Reshaping a minibinder against an FGGY carbohydrate kinase domain

Our target is a carbohydrate kinase FGGY N-terminal domain-containing protein from Dikarya, possibly just one domain of it: MAPSEFSMRLQRGITGGFAPPTPDLIIMIDASNNNLRIAIAKREDGTPNLAPPASNTVAIADHEAVIDELHGILKEVPTEQPPGSEDIYGLDTSIAWQSDDLEWWNGGPQGCSGGQSFVQAQDQDKKKFKRAVEIIKEIAGEK

Our starting design is a minibinder of 64 residues: SFLKRYRILFISKQILDRVIEILKENKGDKEKAKEKAKEYLEQNGYVFAFMIEDFLDDLFEYLQ

Modelled complex:
Amino acid sequence: MAPSEFSMRLQRGITGGFAPPTPDLIIMIDASNNNLRIAIAKREDGTPNLAPPASNTVAIADHEAVIDELHGILKEVPTEQPPGSEDIYGLDTSIAWQSDDLEWWNGGPQGCSGGQSFVQAQDQDKKKFKRAVEIIKEIAGEK
Amino acid sequence: SFLKRYRILFISKQILDRVIEILKENKGDKEKAKEKAKEYLEQNGYVFAFMIEDFLDDLFEYLQ
Repeated sequence: MAPSEFSMRLQRGITGGFAPPTPDLIIMIDASNNNLRIAIAKREDGTPNLAPPASNTVAIADHEAVIDELHGILKEVPTEQPPGSEDIYGLDTSIAWQSDDLEWWNGGPQGCSGGQSFVQAQDQDKKKFKRAVEIIKEIAGEK
Repeated sequence: SFLKRYRILFISKQILDRVIEILKENKGDKEKAKEKAKEYLEQNGYVFAFMIEDFLDDLFEYLQ
């Protein structure tokens, strides 16, 4: 169901008023050649920047079911309009997904600017988005 | 389509234009060019080692 090649990003820290937010967690995952390359960057307490990323590689086969679930969630949950306007899921978290069959992302490159979205998430969409966040953290071995 | 894979990096036009300038200013030495561009990206919050390395490789070759 999910494509064999894709890239995704999770970022915690997307709201912040007038200034671009300072993220405290970024997870990057790249799927190719039956492997997932994973990079995790965290901001340590008392530091202004994300620490250098930790990286590892795992087999796609170890996570195939949750990757299929994640891909299915992103195909059916909404994004804010205009892009980057509002954190409609309320988790201070963005997901970006890129594959041949799906481009999906919430939030903007500099987070959410504090505008209002014309699109809102229903309770079932919020539960699904939260599950998507949990899947990405599980694959990356976070929390 | 060339840079489609790298859209999830969310590099703004302003940042991308500066990266391109850095690469062009150092076109005679690919590794130096990539290192300077990487430093610029990291200063601006783009800290995704394997994706950044691949992106700069592809972009450098594209600009030749």

The site lies mostly on the target's beta strands. It mixes nonpolar residues such as Ile26, Met28 and Ala39 with charged ones such as Asp30, Arg37 and Glu103, and takes in loop residues including Leu50 and Pro53. Every structure and binding outcome here is computed, and none is measured. Each step alters the best binder so far, the current lead, and is judged against it.

We begin with Ile8Val/Phe10Met, in the binder's first helix and the loop after it. The starting design has no reliable placement on the target, so the old residues have no contacts we can name. Gain, loss or no change? A predicted gain, and this becomes the current lead. Val8 rests against the target's Ser7, Met8, Ala96 and Trp97, while Met10 lies on its Arg9, Gly108 and Pro109. The smaller or more flexible side chains may fit better, but this step cannot divide the credit.

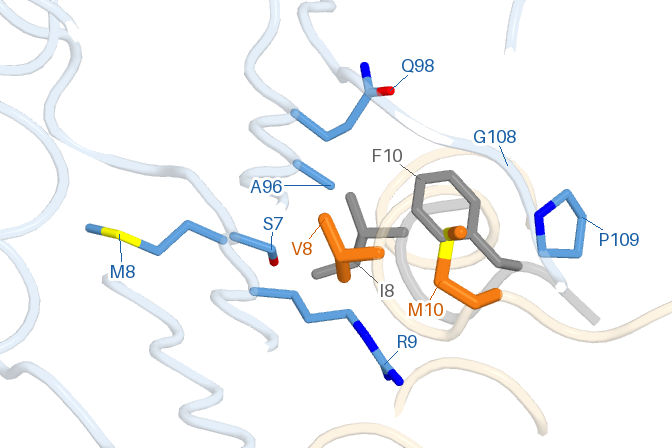
Ile8Val/Phe10Met near the target's Ser7, Met8, Arg9, Ala96 and Pro109, with old side chains gray, new ones orange and target residues blue. In every panel, a dashed line is a polar contact in that particular model; the text follows the consensus of the predictions, so the two can differ.

In the binder's fourth helix, Phe50 lies across the target's Asp30, Arg37, Ile38 and Ala39. Is Phe50Tyr favourable or unfavourable for binding? Unfavourable, by prediction. The binder no longer finds a dependable position. Tyrosine adds only a hydroxyl, which may lack room or a hydrogen-bond partner here.

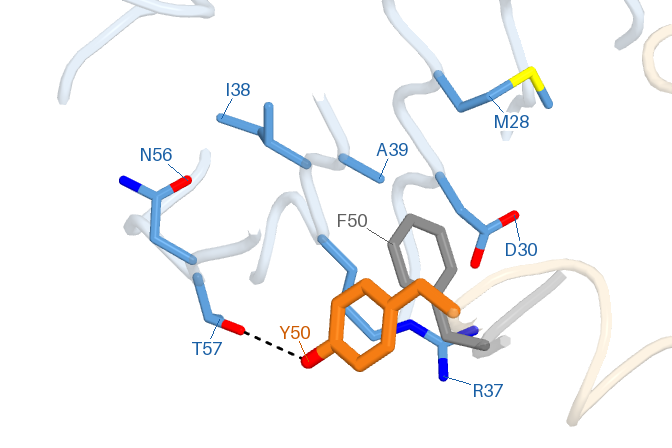
Phe50Tyr beside the target's Asp30, Arg37, Ile38 and Ala39.

Back to the binder's Val8, seated on the target's Ser7, Met8, Ala96 and Trp97. Is binding gained or reduced with Val8Ile, which restores the original residue? Reduced, in the model, and the placement becomes uncertain again. So Met10 alone is not enough, and valine matters in its own right. The space probably fits valine too closely to welcome another carbon.

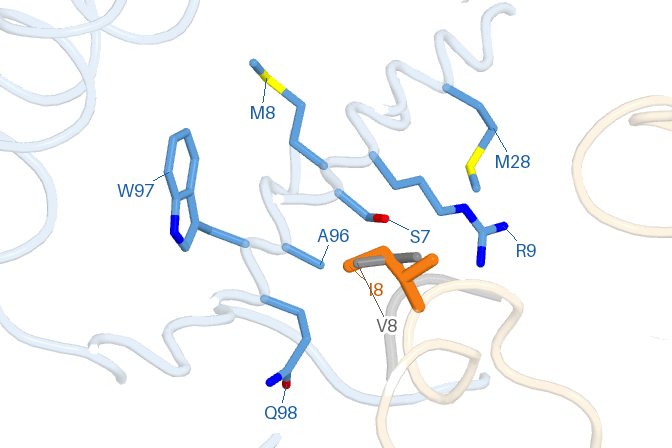
Val8Ile with the target's Ser7, Met8, Ala96 and Trp97 around it.

Next along the first helix, Leu9 only grazes the target's Arg9 and Met28. Does Leu9Ala compromise binding? Yes, predicted binding is compromised, and no clear docking remains. Such light contacts hardly explain that. Leucine may support the binder's own fold or help shelter the interface from water.

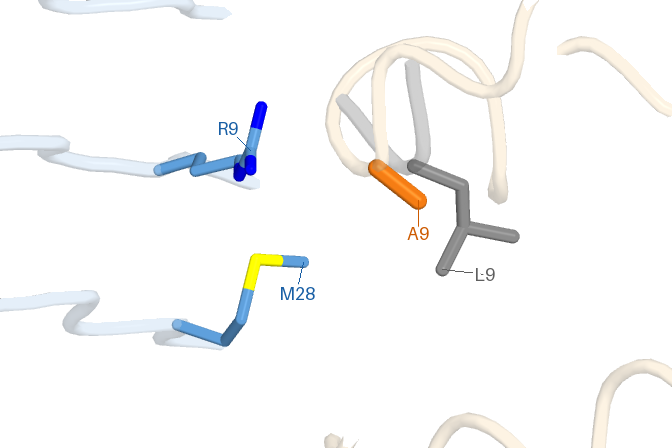
Leu9Ala near the target's Arg9 and Met28.

Arg7, in the same binder helix, leans on the target's Trp105. Would you expect Arg7Ile to help the binder engage? No, modelled engagement seems about the same, and the current lead stays. Ile7 also leans on Trp105, and the binder's Lys4 gains a salt bridge to the target's Glu103. A hydrocarbon side chain can apparently stand in for arginine against the ring.

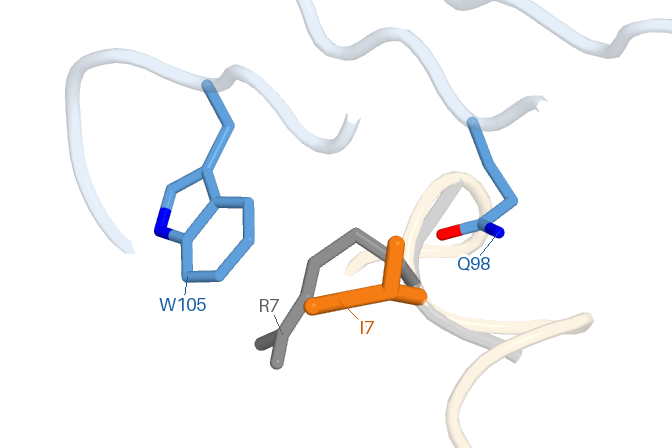
Arg7Ile beside the target's Gln98 and Trp105.

Return to the binder's Leu9 and its faint contact with the target's Arg9 and Met28. What is the net effect of Leu9Asp? A large net loss in predicted binding, with no trustworthy placement. One might hope for a salt bridge to Arg9, but the alanine and aspartate results together suggest a need for nonpolar bulk. Aspartate removes that bulk, adds a charge that is costly to bury, and suits helices poorly.

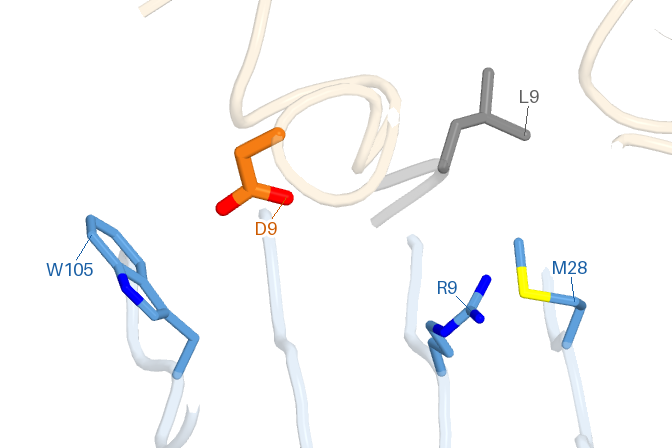
Leu9Asp, laid onto the earlier design's pose, near the target's Arg9, Met28 and Trp105.

Now Arg7Asn puts a short polar side chain where the binder's arginine meets the target's Trp105. Gain, loss or no change? Essentially no change is predicted, so we keep arginine. Asn7 hydrogen-bonds to the target's Gln98 instead, and the binder's Leu9 settles against the target's Met28. The new contacts may simply offset the old one.

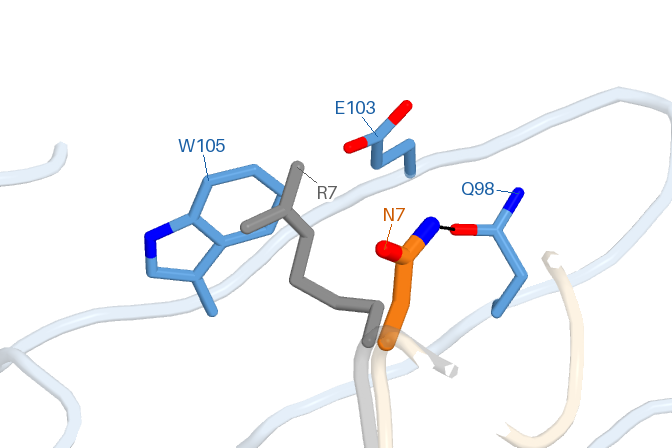
Arg7Asn among the target's Gln98, Glu103 and Trp105.

Consider Val8Trp, at the binder position touching the target's Ser7, Met8, Ala96 and Trp97. Is it favourable or unfavourable? It is computed to be unfavourable. Trp8 keeps Ser7 and Met8 and reaches Met28 and Gln98, but the whole binder shifts. Its Lys4 and Arg7 form salt bridges with the target's Glu103, while its Phe48 leaves the target's Ile26 and Ala41. As with isoleucine, extra bulk seems the likely trouble, here disturbing packing elsewhere.

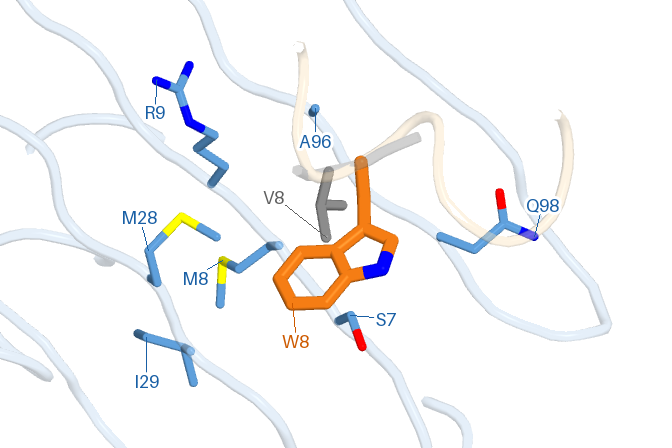
Val8Trp among the target's Ser7, Met8, Met28, Ala96 and Gln98.

Met51, in the binder's fourth helix, spans the target's Ser7, Met28 and Asp30. Is binding gained or reduced with Met51Thr? The prediction is reduced binding, without a settled position on the target. Threonine probably cannot match methionine's long, flexible reach, and its branching near the backbone is less comfortable in a helix.

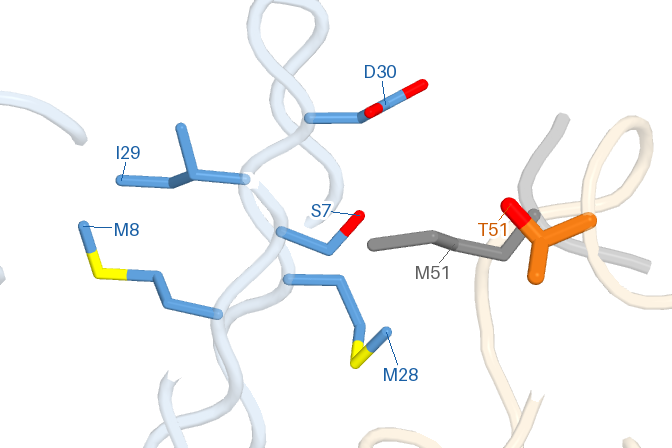
Met51Thr facing the target's Ser7, Met28 and Asp30.

Arg7Glu reverses the charge of the binder residue resting on the target's Trp105. Does it compromise binding? Yes, in the model it does. Glu7 sits close to the target's Glu103, and although the binder's Lys4 gains a salt bridge there, its Phe48 loses the target's Ala41. Since isoleucine and asparagine are tolerated, repulsion between the acids is a likelier cause than the missing positive charge.

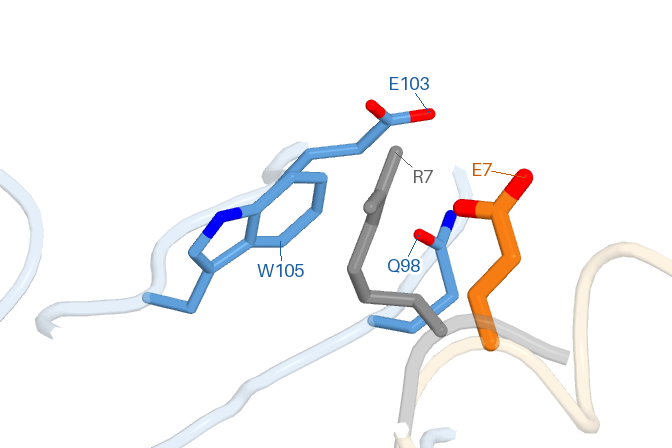
Arg7Glu near the target's Gln98, Glu103 and Trp105.

Take a pair, Arg7Leu/Phe50Ile. The binder's Arg7 touches the target's Trp105, and its Phe50 covers the target's Asp30, Arg37, Ile38 and Ala39. Would you expect these replacements to help? No, they are predicted to hinder engagement, and the docking becomes unreliable. Position 7 accepts isoleucine, so suspicion falls on losing the flat ring at 50, though neither replacement is tested alone.

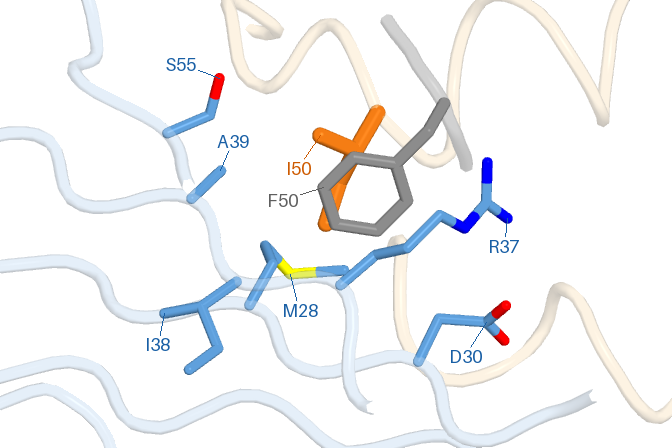
Phe50Ile, from the Arg7Leu/Phe50Ile pair, beside the target's Asp30, Arg37, Ile38 and Ala39.

In the binder's first helix, Leu3 brushes the target's Gln98. In its fourth, Asp54 forms a salt bridge with the target's Arg37 but also sits near the like-charged Asp30. What is the net effect of Leu3Ser/Asp54Gln? Little or none is predicted, and the pair is not kept. Ser3 makes no lasting contact, while Gln54 hydrogen-bonds to Arg37. Elsewhere contacts are reshuffled, with the binder's Arg7 trading the target's Trp105 for Glu103. Giving up an attraction along with a repulsion may roughly cancel.

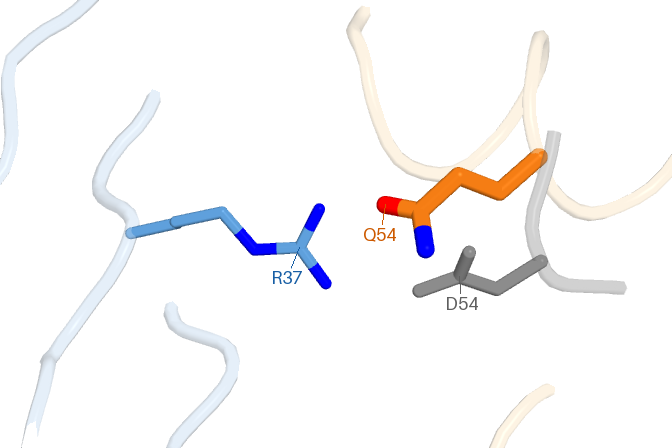
Asp54Gln, from the Leu3Ser/Asp54Gln pair, next to the target's Arg37.

Lys4, in the binder's first helix, just skims the target's Glu5, Ser7 and Gln98. Gain, loss or no change from Lys4Arg? A large predicted gain, and we carry it forward. Arg4 lies against the target's Glu5, Phe6, Ser7 and Gln98, hydrogen-bonds to Ser7 and the backbone of Phe6 and Ala31, and forms a salt bridge with Asp30. The binder's Arg7 moves from the target's Trp105 to a salt bridge with Glu103, and its Val8 gains a backbone hydrogen bond to the target's Arg9. The charge is unchanged, so the advantage probably lies in arginine's broad guanidinium group, which can donate hydrogen bonds over a wider span than lysine's amine.

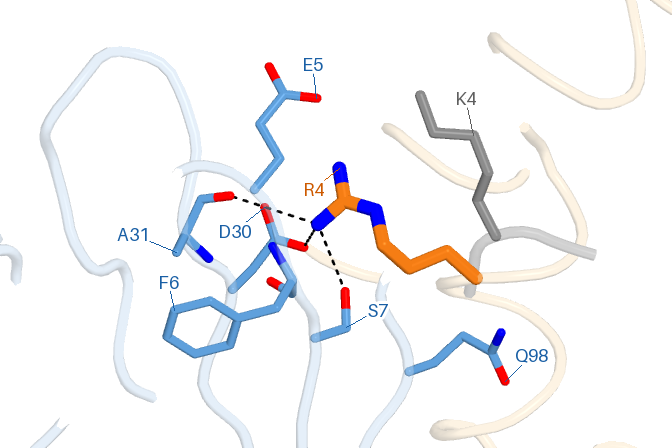
Lys4Arg among the target's Glu5, Phe6, Ser7, Asp30, Ala31 and Gln98.

On a binder loop, Val47 touches the target's Pro53. Is Val47Ile favourable or unfavourable? Favourable, the model says, and it joins the current lead. Ile47 keeps Pro53 and also reaches the target's Leu50. The extra carbon that is unwelcome at binder position 8 seems here to find both room and a nonpolar partner.

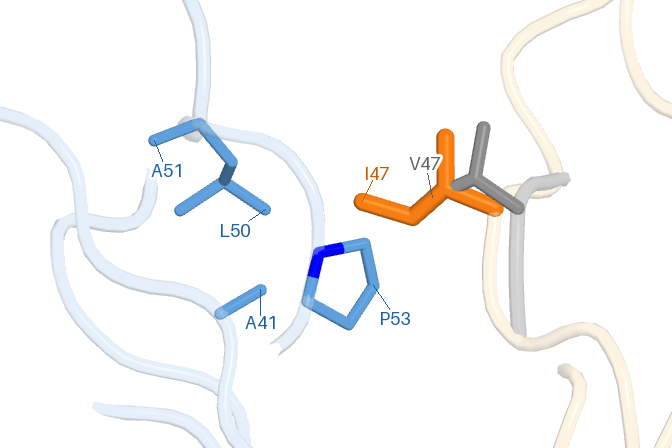
Val47Ile near the target's Ala41, Leu50, Ala51 and Pro53.

With Arg4 and Ile47 in place, the binder's Phe50 still covers the target's Asp30, Arg37, Ile38 and Ala39. Is binding gained or reduced with Phe50Tyr now? Sharply reduced, by prediction, and again no dependable placement emerges. Improvements elsewhere do not rescue the hydroxyl, which suggests a local misfit.

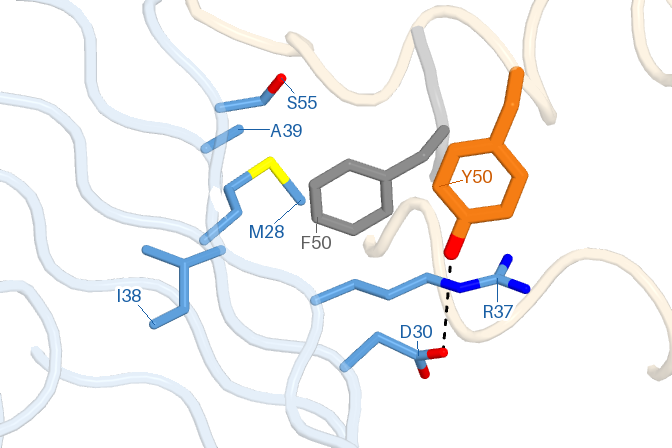
Phe50Tyr alongside the target's Met28, Asp30, Arg37, Ile38 and Ala39.

The binder's loop residue Phe48 nestles among the target's Ile26, Met28, Ala39, Ala41 and Pro53. Does Phe48Tyr compromise binding? Yes, predicted binding is badly compromised, so phenylalanine stays. Tyr48 retains only a glancing contact with Pro53. The binder's Val8 and Met10 pick up some packing, but its Arg4 loses the hydrogen bonds to the target's backbone, as does Val8. This nonpolar patch probably cannot accommodate a hydroxyl, and the disturbance appears to spread across the interface.

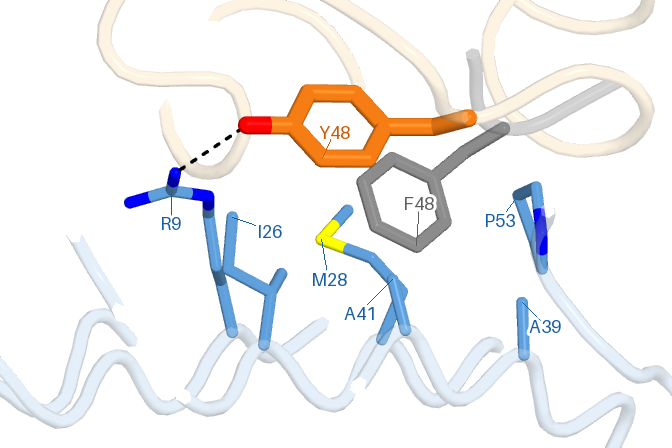
Phe48Tyr with the target's Ile26, Met28, Ala39, Ala41 and Pro53.

The best design overall carries Lys4Arg/Ile8Val/Phe10Met/Val47Ile, and it is predicted to bind far better than the start, with a confidently modelled interface: SFLRRYRVLMISKQILDRVIEILKENKGDKEKAKEKAKEYLEQNGYIFAFMIEDFLDDLFEYLQ

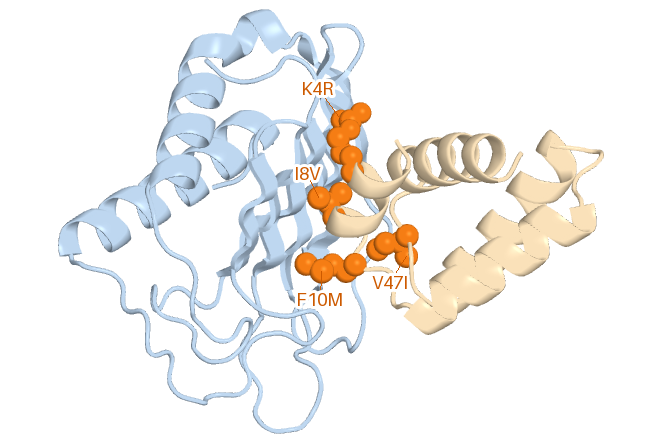
The whole final complex, with the target pale blue, the binder pale orange and side chains that differ from the start as orange spheres.

So what does this target want? The predictions favour arginine at binder position 4, tying the target's Asp30 and Ser7 to nearby backbone, and a compact valine at 8 against its Ser7, Met8, Met28 and Ala96. They favour plain phenylalanine rings at 48, on the nonpolar patch around the target's Ile26, and at 50, over its Arg37 to Ala39. Leucine at 9 and methionine at 51 supply nonpolar reach toward the target's Met28, and isoleucine at 47 spans its Leu50 and Pro53. Methionine at 10 rests on the target's Arg9, though its own contribution is unproven. Binder position 7 looks forgiving, and positions 3 and 54 tolerate the one joint change tried.

The predictions argue against hydroxyls on the rings at binder positions 48 and 50, extra bulk at 8, shorter side chains at 9 or 51, and above all aspartate at 9. They also disfavour an acid at 7, close to the target's Glu103.